Recognition of a ClpX-type ZB domain by an antibody Fv

The binder covered a patch of short strands and loops, edged by a small helix, on a ClpX-type ZB domain-containing protein from Botrimarina mediterranea. The surface mixed exposed aromatic rings and histidines with acidic and basic side chains. All structures and outcomes here were computed, and none rests on a binding measurement.

Target, possibly one domain of the protein: MAKPDPEDGRWNFAPDDLGGLIFRFSRYFRPKIGPYRPASWDHDHCECCWKKIMEEGGDAESGWVTQLHDEDRWICGECFTDFREALDWRIEATKGH

Starting Fv: VH: QVQLLESGAVLARPGTSVKISCKASGFTFTSYYMHWVKQRPGQGLEWIGGNNLRIGNTMYDPKFQGRVTITADTSTSTVFMELSSLRSEDTAVYYCARDGKPYIDYWGQGTLVTVSS VL: DIQMTQSPSSLSASVGDRVTITCKASQDIINLLSWYQQKPEKAPKSLIYYANKLQDGVPSRFSGSGSGTDYTLTISSLQPEDFATYYCLQDLYAPYTFGGGTKVEIK

The predicted pose of the binder on its target:
């Protein structure tokens, strides 16, 4: 997988604190605040490019999500593919290797 | 009931910095993104950047990268935008705007920044 | 960056006229387009989100349509309070970009 061009503007924003974490591809779900998921938070943005990730958004309704310090962190499909090797964003291994 | 109250107008000299504020009320502050938008006199709207108020991450338009800093204070429900190395083309009204449901839906009243020698 | 080309830049219309304003995106923005109304010396006001959904409290004479790269705001019967500048906004990818605006004047 080719890494993004060093001059790609997304390098300024791609999070550097998610290395080693396990991501899963998921339909968007609202963040949990206490025991509830409040209706007032109905979307997020990819941390790299701010592509909207939202409930019932068609092609914008899914992304890669992980959790850090009990907060959901979202990356869109394109940015996950582009940055995951450089920033060590992982997916769950299905078998030992 | 949603209210975004921005700080007062600023007169600044070229080469200095300005920091303006946007105090939110009427909603759960950390459940939204906040954006800043520039409008030069008689001109259109220009997005500057934004802040995820839940986790603190920011995004900027490359045109402002390096000169703008967006921060937030969750204890006072206030977002700040600092613009440095001011020049005459920075004379504008600066709006804060809330991002929810799932678009920018409420705007502050605007802060006029005037840069003059 | 996604460029938004809004047209016309200005128009004159009479009360009761049907007014149509268009925005064209430089790439598919998958309906992530909003419309705003701004009156002189005032902050913008939200009208339409997700291309065609009416914001609460906005009169039903306002409607949005389009998909892909081509989007339209329609005012079915122009009222005196509709004199304003209208902007579209794409919020698919940063930097978020507005159209250049359309000033609607009574004539």
């Amino acid at each position: 997988m080719a890494k993004p061009d060093p001059e790609d503007g997304r390098w300024n924003f791609a999070p550097d604190d998610l290395g080693g974490l396990i991501f899963r591809f998921s339909r968007y779900f609202r963040p949990k605040i206490g025991p509830y998921r409040p209706a007032s938070w109905d979307h997020d943005h990819c941390e790299c490019c701010w592509k909207k990730i939202m409930e019932e958004g068609g092609d914008a309704e899914s992304g890669w999500v992980t959790q850090l310090h009990d907060e959901d962190r979202w990356i869109c499909g394109e940015c996950f593919t582009d940055f995951r090797e450089a920033l060590d964003w992982r997916i769950e291994a299905t078998k030992g290797h | 009931q949603v209210q975004l109250l921005e700080s007062g107008a600023v007169l600044a000299r070229p080469g200095t910095s300005v920091k303006i504020s946007c105090k939110a009320s009427g909603f759960t502050f950390t459940s939204y993104y906040m954006h800043w938008v520039k409008q030069r006199p008689g001109q259109g709207l220009e997005w500057i950047g934004g802040n995820n108020l839940r986790i603190g991450n920011t995004m900027y338009d490359p045109k402002f990268q390096g000169r703008v800093t967006i921060t937030a204070d969750t204890s006072t429900s206030t977002v700040f935008m600092e613009l440095s190395s001011l020049r005459s083309e920075d004379t504008a009204v600066y709006y804060c705007a809330r991002d929810g449901k799932p678009y920018i839906d409420y705007w502050g009243q605007g802060t006029l920044v005037t840069v003059s020698s | 960056d996604i460029q938004m080309t809004q047209s016309p830049s200005s128009l004159s219309a009479s009360v009761g006229d049907r007014v149509t304003i268009t925005c064209k995106a430089s790439q598919d923005i998958i309906n992530l387009l909003s419309w705003y109304q701004q009156k002189p010396e005032k902050a913008p006001k939200s009208l339409i989100y997700y291309a065609n959904k009416l914001q609460d409290g906005v009169p039903s004479r306002f409607s949005g349509s389009g998909s892909g790269t081509d989007y339209t705001l329609t005012i079915s019967s122009l009222q005196p309070e509709d004199f304003a500048t209208y902007y579209c906004l794409q919020d698919l990818y940063a930097p978020y970009t507005f159209g250049g605006g359309t000033k609607v004047e009574i004539k």

Heavy- and light-chain residues carry the prefixes H: and L:, target residues carry none, and numbering is sequential along each chain. Each round was built on and compared with the template, the best design up to that point.

Round 1. The substitution H:N51L replaced a CDR-H2 asparagine that only grazed W50. The variant was predicted to bind better and became the template. Leucine touched W50 just as lightly, so target contacts did not explain the gain.

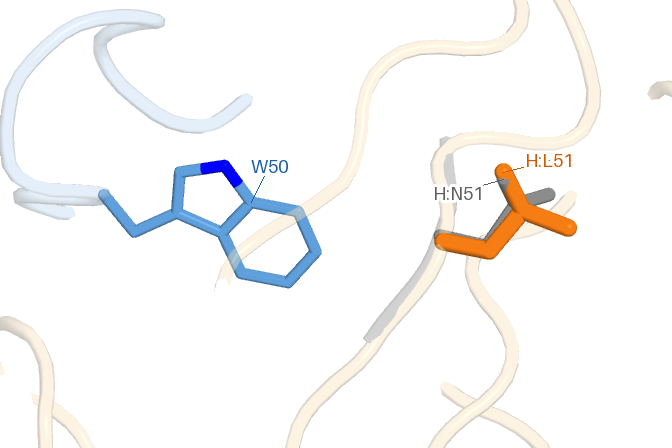
H:N51L near W50, with the old side chain gray, the new one orange and the target blue. In every panel, a dashed line is a polar contact in that particular model; the discussion ignores those that don't recur across predictions.

Round 2. H:T30F and H:S31R in CDR-H1 came with L:L92V in CDR-L3. The threonine had brushed W41 and the serine lay against Y36, while the leucine rested on K51 and formed a backbone hydrogen bond with K52. Predicted binding was far worse, and no reliable pose emerged. Added bulk in CDR-H1 or a shorter side chain beside K51 could have been responsible.

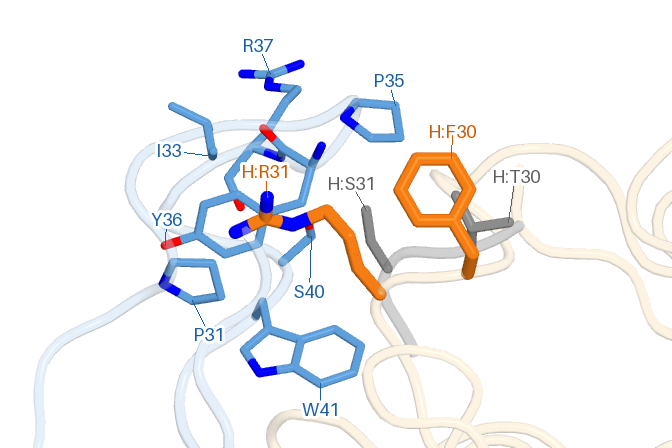
H:T30F and H:S31R overlaid on the template's pose, near Y36, R37 and W41.

Round 3. H:G100D put a side chain on a CDR-H3 glycine that lightly touched S40, D42 and H43. This variant was predicted to bind far worse and could not be placed with confidence. The position may have lacked room, or the loop may have needed glycine's backbone freedom.

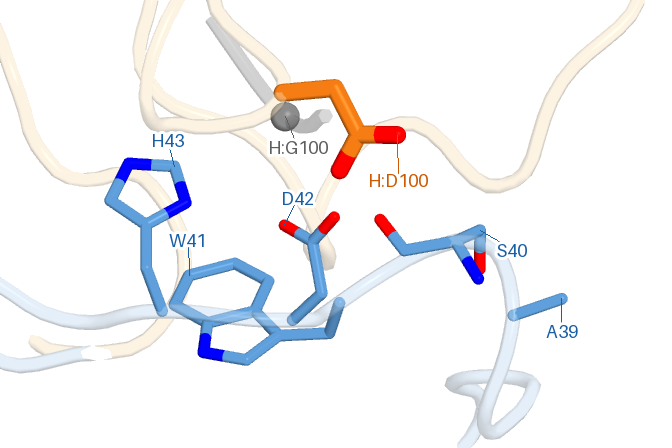
H:G100D overlaid on the template's pose, near S40, D42 and H43.

Round 4. L:D91L exchanged the CDR-L3 aspartate that formed a salt bridge with K52. Far worse binding was predicted, with no dependable model of the complex. Leucine presumably left the lysine's charge without a partner.

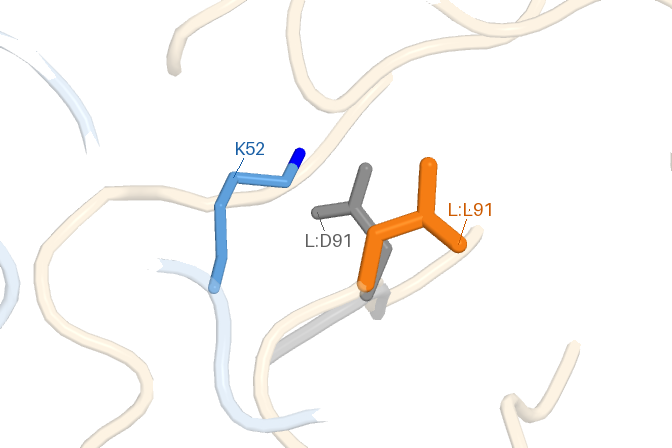
L:D91L overlaid on the template's pose, beside K52.

Round 5. H:N57R, H:T58G and H:M59L altered adjacent CDR-H2 residues. The asparagine had skimmed E47 and W50, the threonine had skimmed F13 and W50, and the methionine nestled against F13, C49 and W50. The combination was predicted to bind worse, and its pose was uncertain. Branched leucine may have fitted that nonpolar patch less well than flexible methionine, though no substitution was tested alone.

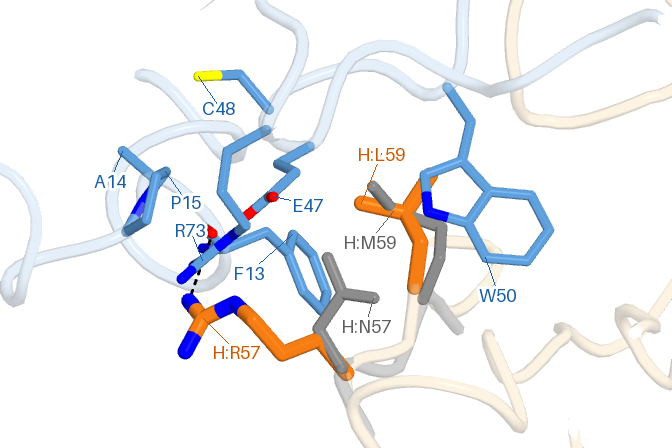
H:N57R and H:M59L near F13, E47 and W50.

Round 6. H:T30N changed the CDR-H1 threonine at the edge of W41. The design was predicted to bind better and took over as the template. Asparagine made no persistent target contact, leaving the improvement without an evident cause at the interface.

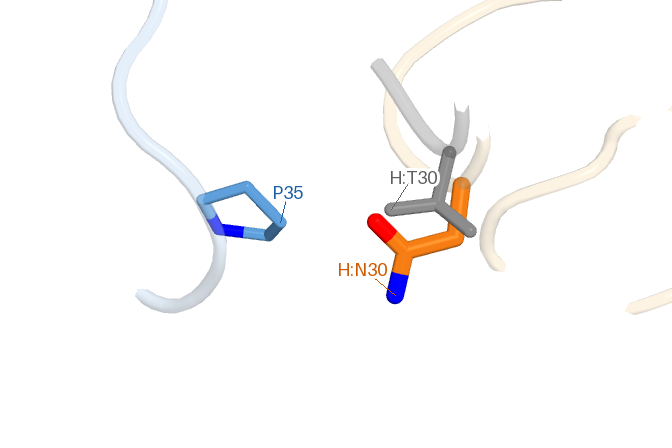
H:T30N beside P35.

Round 7. H:R54Y replaced a CDR-H2 arginine that formed salt bridges with D44 and E71, leaned on E71 and hydrogen-bonded to the D72 backbone, although it lay near the like-charged R37. The prediction was for far worse binding, without a trustworthy pose. Pairing with the acidic cluster apparently mattered more than any repulsion from R37.

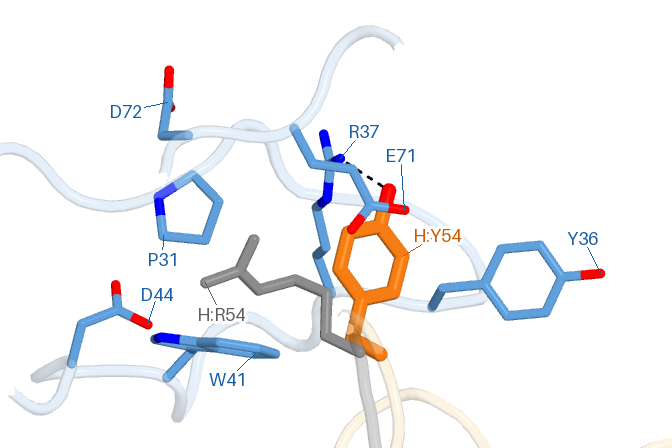
H:R54Y among R37, D44, E71 and D72.

Round 8. L:L32D substituted the CDR-L1 leucine lying against K52. It was predicted to bind far worse, and no convincing complex was obtained. Although aspartate can pair with lysine, this position probably served to cover the lysine's hydrocarbon stem, whose charged tip already had L:D91.

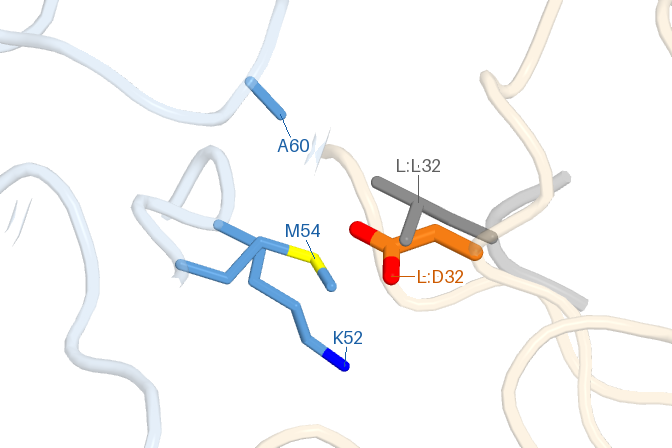
L:L32D overlaid on the template's pose, near K52, M54 and A60.

Round 9. H:Y32S and H:Y33L in CDR-H1 were combined with H:T58A. H:Y32 had grazed W41, and H:T58 had grazed F13 and W50. H:Y33 pressed against D44, H45 and W50, hydrogen-bonding to D44 and the H45 backbone. Together they were predicted to bind far worse. The serine had no stable contact, the alanine merely brushed F13, and the leucine kept only the packing against H45 and W50. H:N57 gained a hydrogen bond to E47, but H:D99 lost its bond to H45. The weakened polar network was a plausible cause.

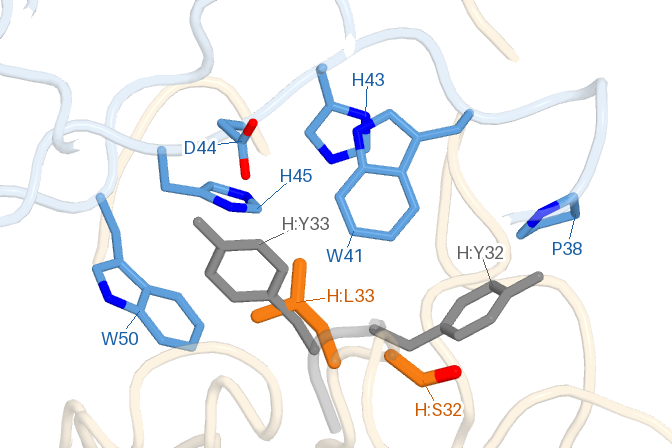
H:Y32S and H:Y33L near W41, D44, H45 and W50.

Round 10. L:Y93L removed a CDR-L3 ring that rested against C49 and K51. Binding was predicted to be far worse, and the pose was unresolved. A flat aromatic face probably covered this stretch better than a smaller, branched side chain.

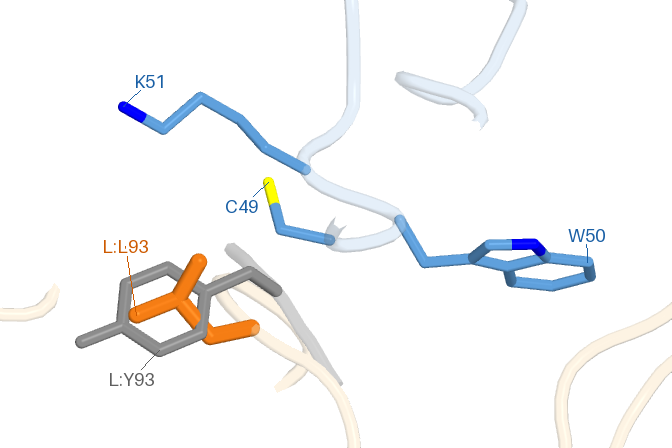
L:Y93L beside C49, W50 and K51.

Round 11. H:G100A added just a methyl group to the CDR-H3 glycine, now in light contact with H43. The variant was predicted to bind far worse and gave no reliable pose. Since alanine fared like aspartate, tight space or backbone geometry was a likelier explanation than charge.

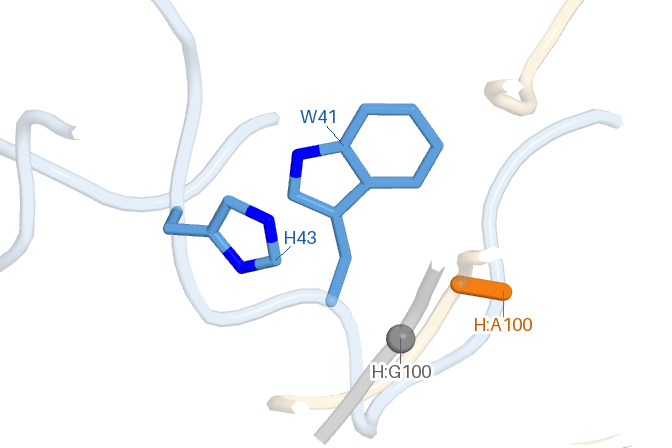
H:G100A near W41 and H43.

Round 12. H:Y33L was made alone, replacing the tyrosine that hydrogen-bonded to D44 and the H45 backbone and lay against W50. Far worse binding was again predicted. Leucine still touched H45 and W50, but the tyrosine's hydrogen bonds vanished, as did the bond from H:D99 to H45 and the contacts of H:I55 with E71 and L:I30 with D59. New packing around Y36 and W41 did not compensate. This substitution could thus account for the loss in round 9, probably because the site needed a hydroxyl as well as a nonpolar surface.

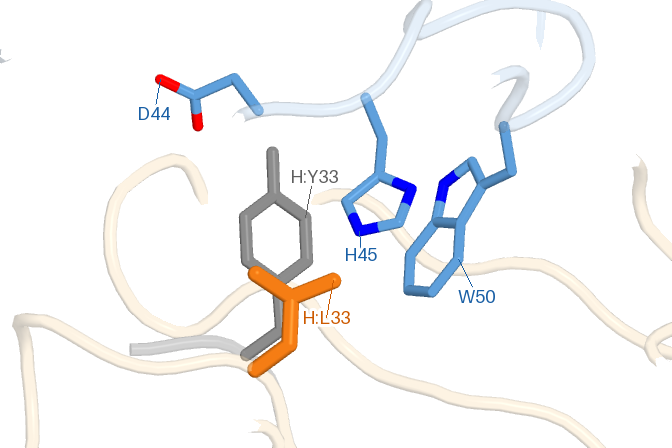
H:Y33L beside D44, H45 and W50.

Round 13. H:R54K kept the positive charge of the arginine that engaged D44, E71 and the D72 backbone. It was predicted to bind worse. Lysine retained the D44 salt bridge and lay against W41, but lost E71 and D72, even as H:Y32 reached P38 and H:N57 bonded to E47. Arginine's broad guanidinium group seemed better able to span the cluster.

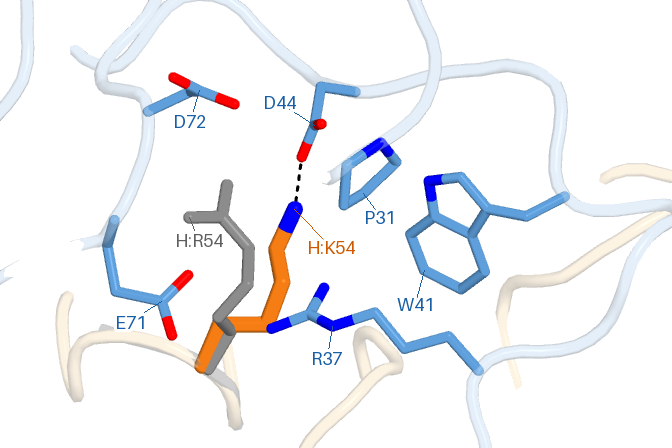
H:R54K among W41, D44, E71 and D72.

Round 14. L:Y96I replaced a CDR-L3 tyrosine that lay against H45 and W50 and hydrogen-bonded to H45 and the W50 backbone. The models predicted worse binding. Isoleucine held no lasting contact, and although L:A94 now met W50, H:H35 no longer did. The position appeared to need tyrosine's reach and hydroxyl.

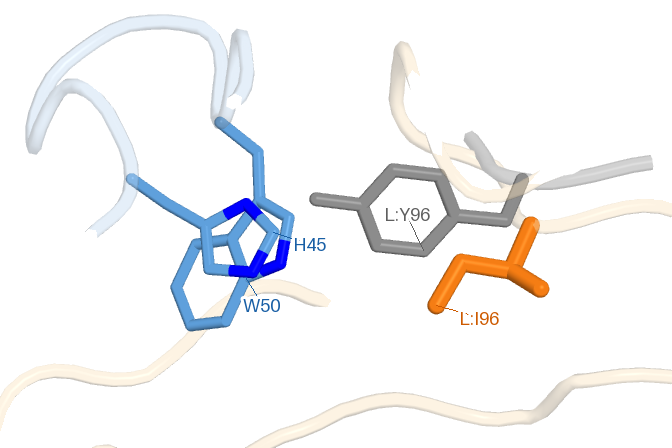
L:Y96I near H45 and W50.

Round 15. H:S31P in CDR-H1 accompanied H:D99E and H:K101G in CDR-H3. The serine had brushed R37 and W41, the aspartate hydrogen-bonded to H43 and H45, and the lysine grazed D42. This design was predicted to bind far better and became the template. Proline settled against P35 and R37, glutamate kept the histidine bonds while packing against those residues, and the glycine backbone hydrogen-bonded to H43. L:Y50 also met D42, while packing of H:Y33 against D44 and L:I30 against D59 was lost. A closer fit around the histidines may have helped, but no single substitution could be credited.

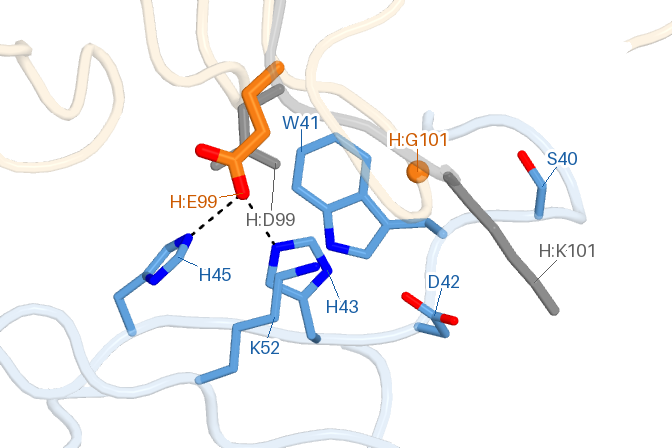
H:D99E and H:K101G near D42, H43 and H45.

Round 16. H:R54S, H:M59N and L:A94W were introduced together. The arginine had bridged D44 and E71, the methionine lay on F13, C49 and W50, and the CDR-L3 alanine shared a backbone hydrogen bond with C49. The result was predicted to bind far worse, with no credible pose. Lost charge pairing, lost nonpolar contact and crowding near C49 were all possible causes.

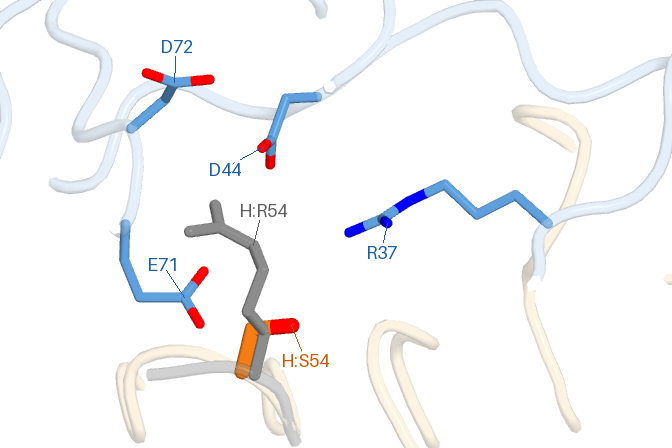
H:R54S overlaid on the template's pose, near D44, E71 and D72.

Round 17. H:N52Q, in CDR-H2, joined H:R54Y and L:Y96N. The asparagine had skirted D44 and W50, the arginine paired with D44 and E71, and the tyrosine bonded to H45 and the W50 backbone. Worse binding was predicted. The glutamine grazed D44 and E71, H:Y54 rested against P35 and E71 without salt bridges, and L:N96 only brushed W50. H:Y33 gained contact with W41, and H:I55 lost E47. The missing polar bonds probably contributed, consistent with rounds 7, 13 and 14.

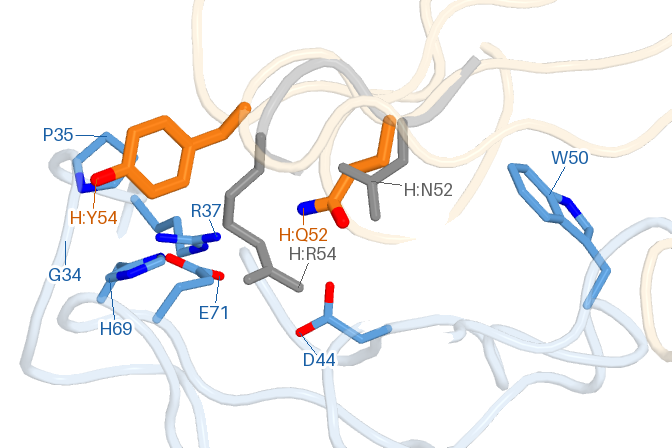
H:N52Q and H:R54Y near P35, D44 and E71.

The best design overall came from round 15 and carried H:T30N, H:S31P, H:N51L, H:D99E and H:K101G. It had a confidently modelled interface and was predicted to bind far better than the starting Fv.

Final Fv: VH: QVQLLESGAVLARPGTSVKISCKASGFTFNPYYMHWVKQRPGQGLEWIGGLNLRIGNTMYDPKFQGRVTITADTSTSTVFMELSSLRSEDTAVYYCAREGGPYIDYWGQGTLVTVSS VL: DIQMTQSPSSLSASVGDRVTITCKASQDIINLLSWYQQKPEKAPKSLIYYANKLQDGVPSRFSGSGSGTDYTLTISSLQPEDFATYYCLQDLYAPYTFGGGTKVEIK

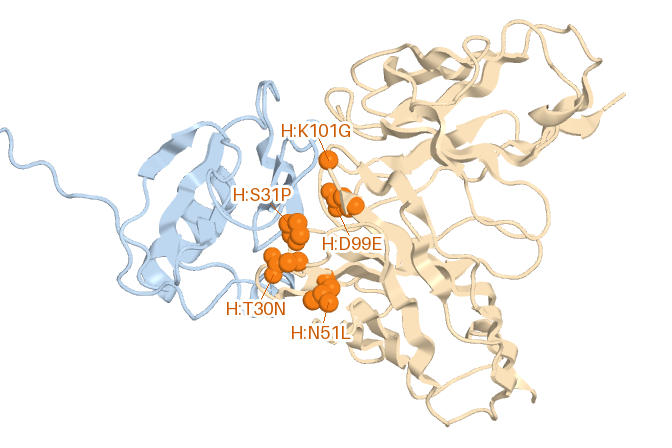
The final complex, with the target pale blue, the binder pale orange and side chains that differ from the start as orange spheres.

The predictions favored tyrosines at H:33 and L:96, combining packing and hydrogen bonds around H45 and W50, and arginine at H:54 for D44, E71 and D72. K52 was best served by an acid at L:91 and a nonpolar side chain at L:32, K51 by an aromatic ring at L:93, and the CDR-H3 loop beside H43 by glycine at H:100. Leucine at H:51 and asparagine at H:30 helped for unclear reasons. Proline at H:31, glutamate at H:99 and glycine at H:101 were supported only as a set, and methionine at H:59, against F13 and W50, was only ever replaced in combinations. The changes to avoid were aliphatic replacements for the tyrosines at H:33, L:93 and L:96, loss of the charges at H:54 and L:91, an acid at L:32, and even a small side chain at H:100.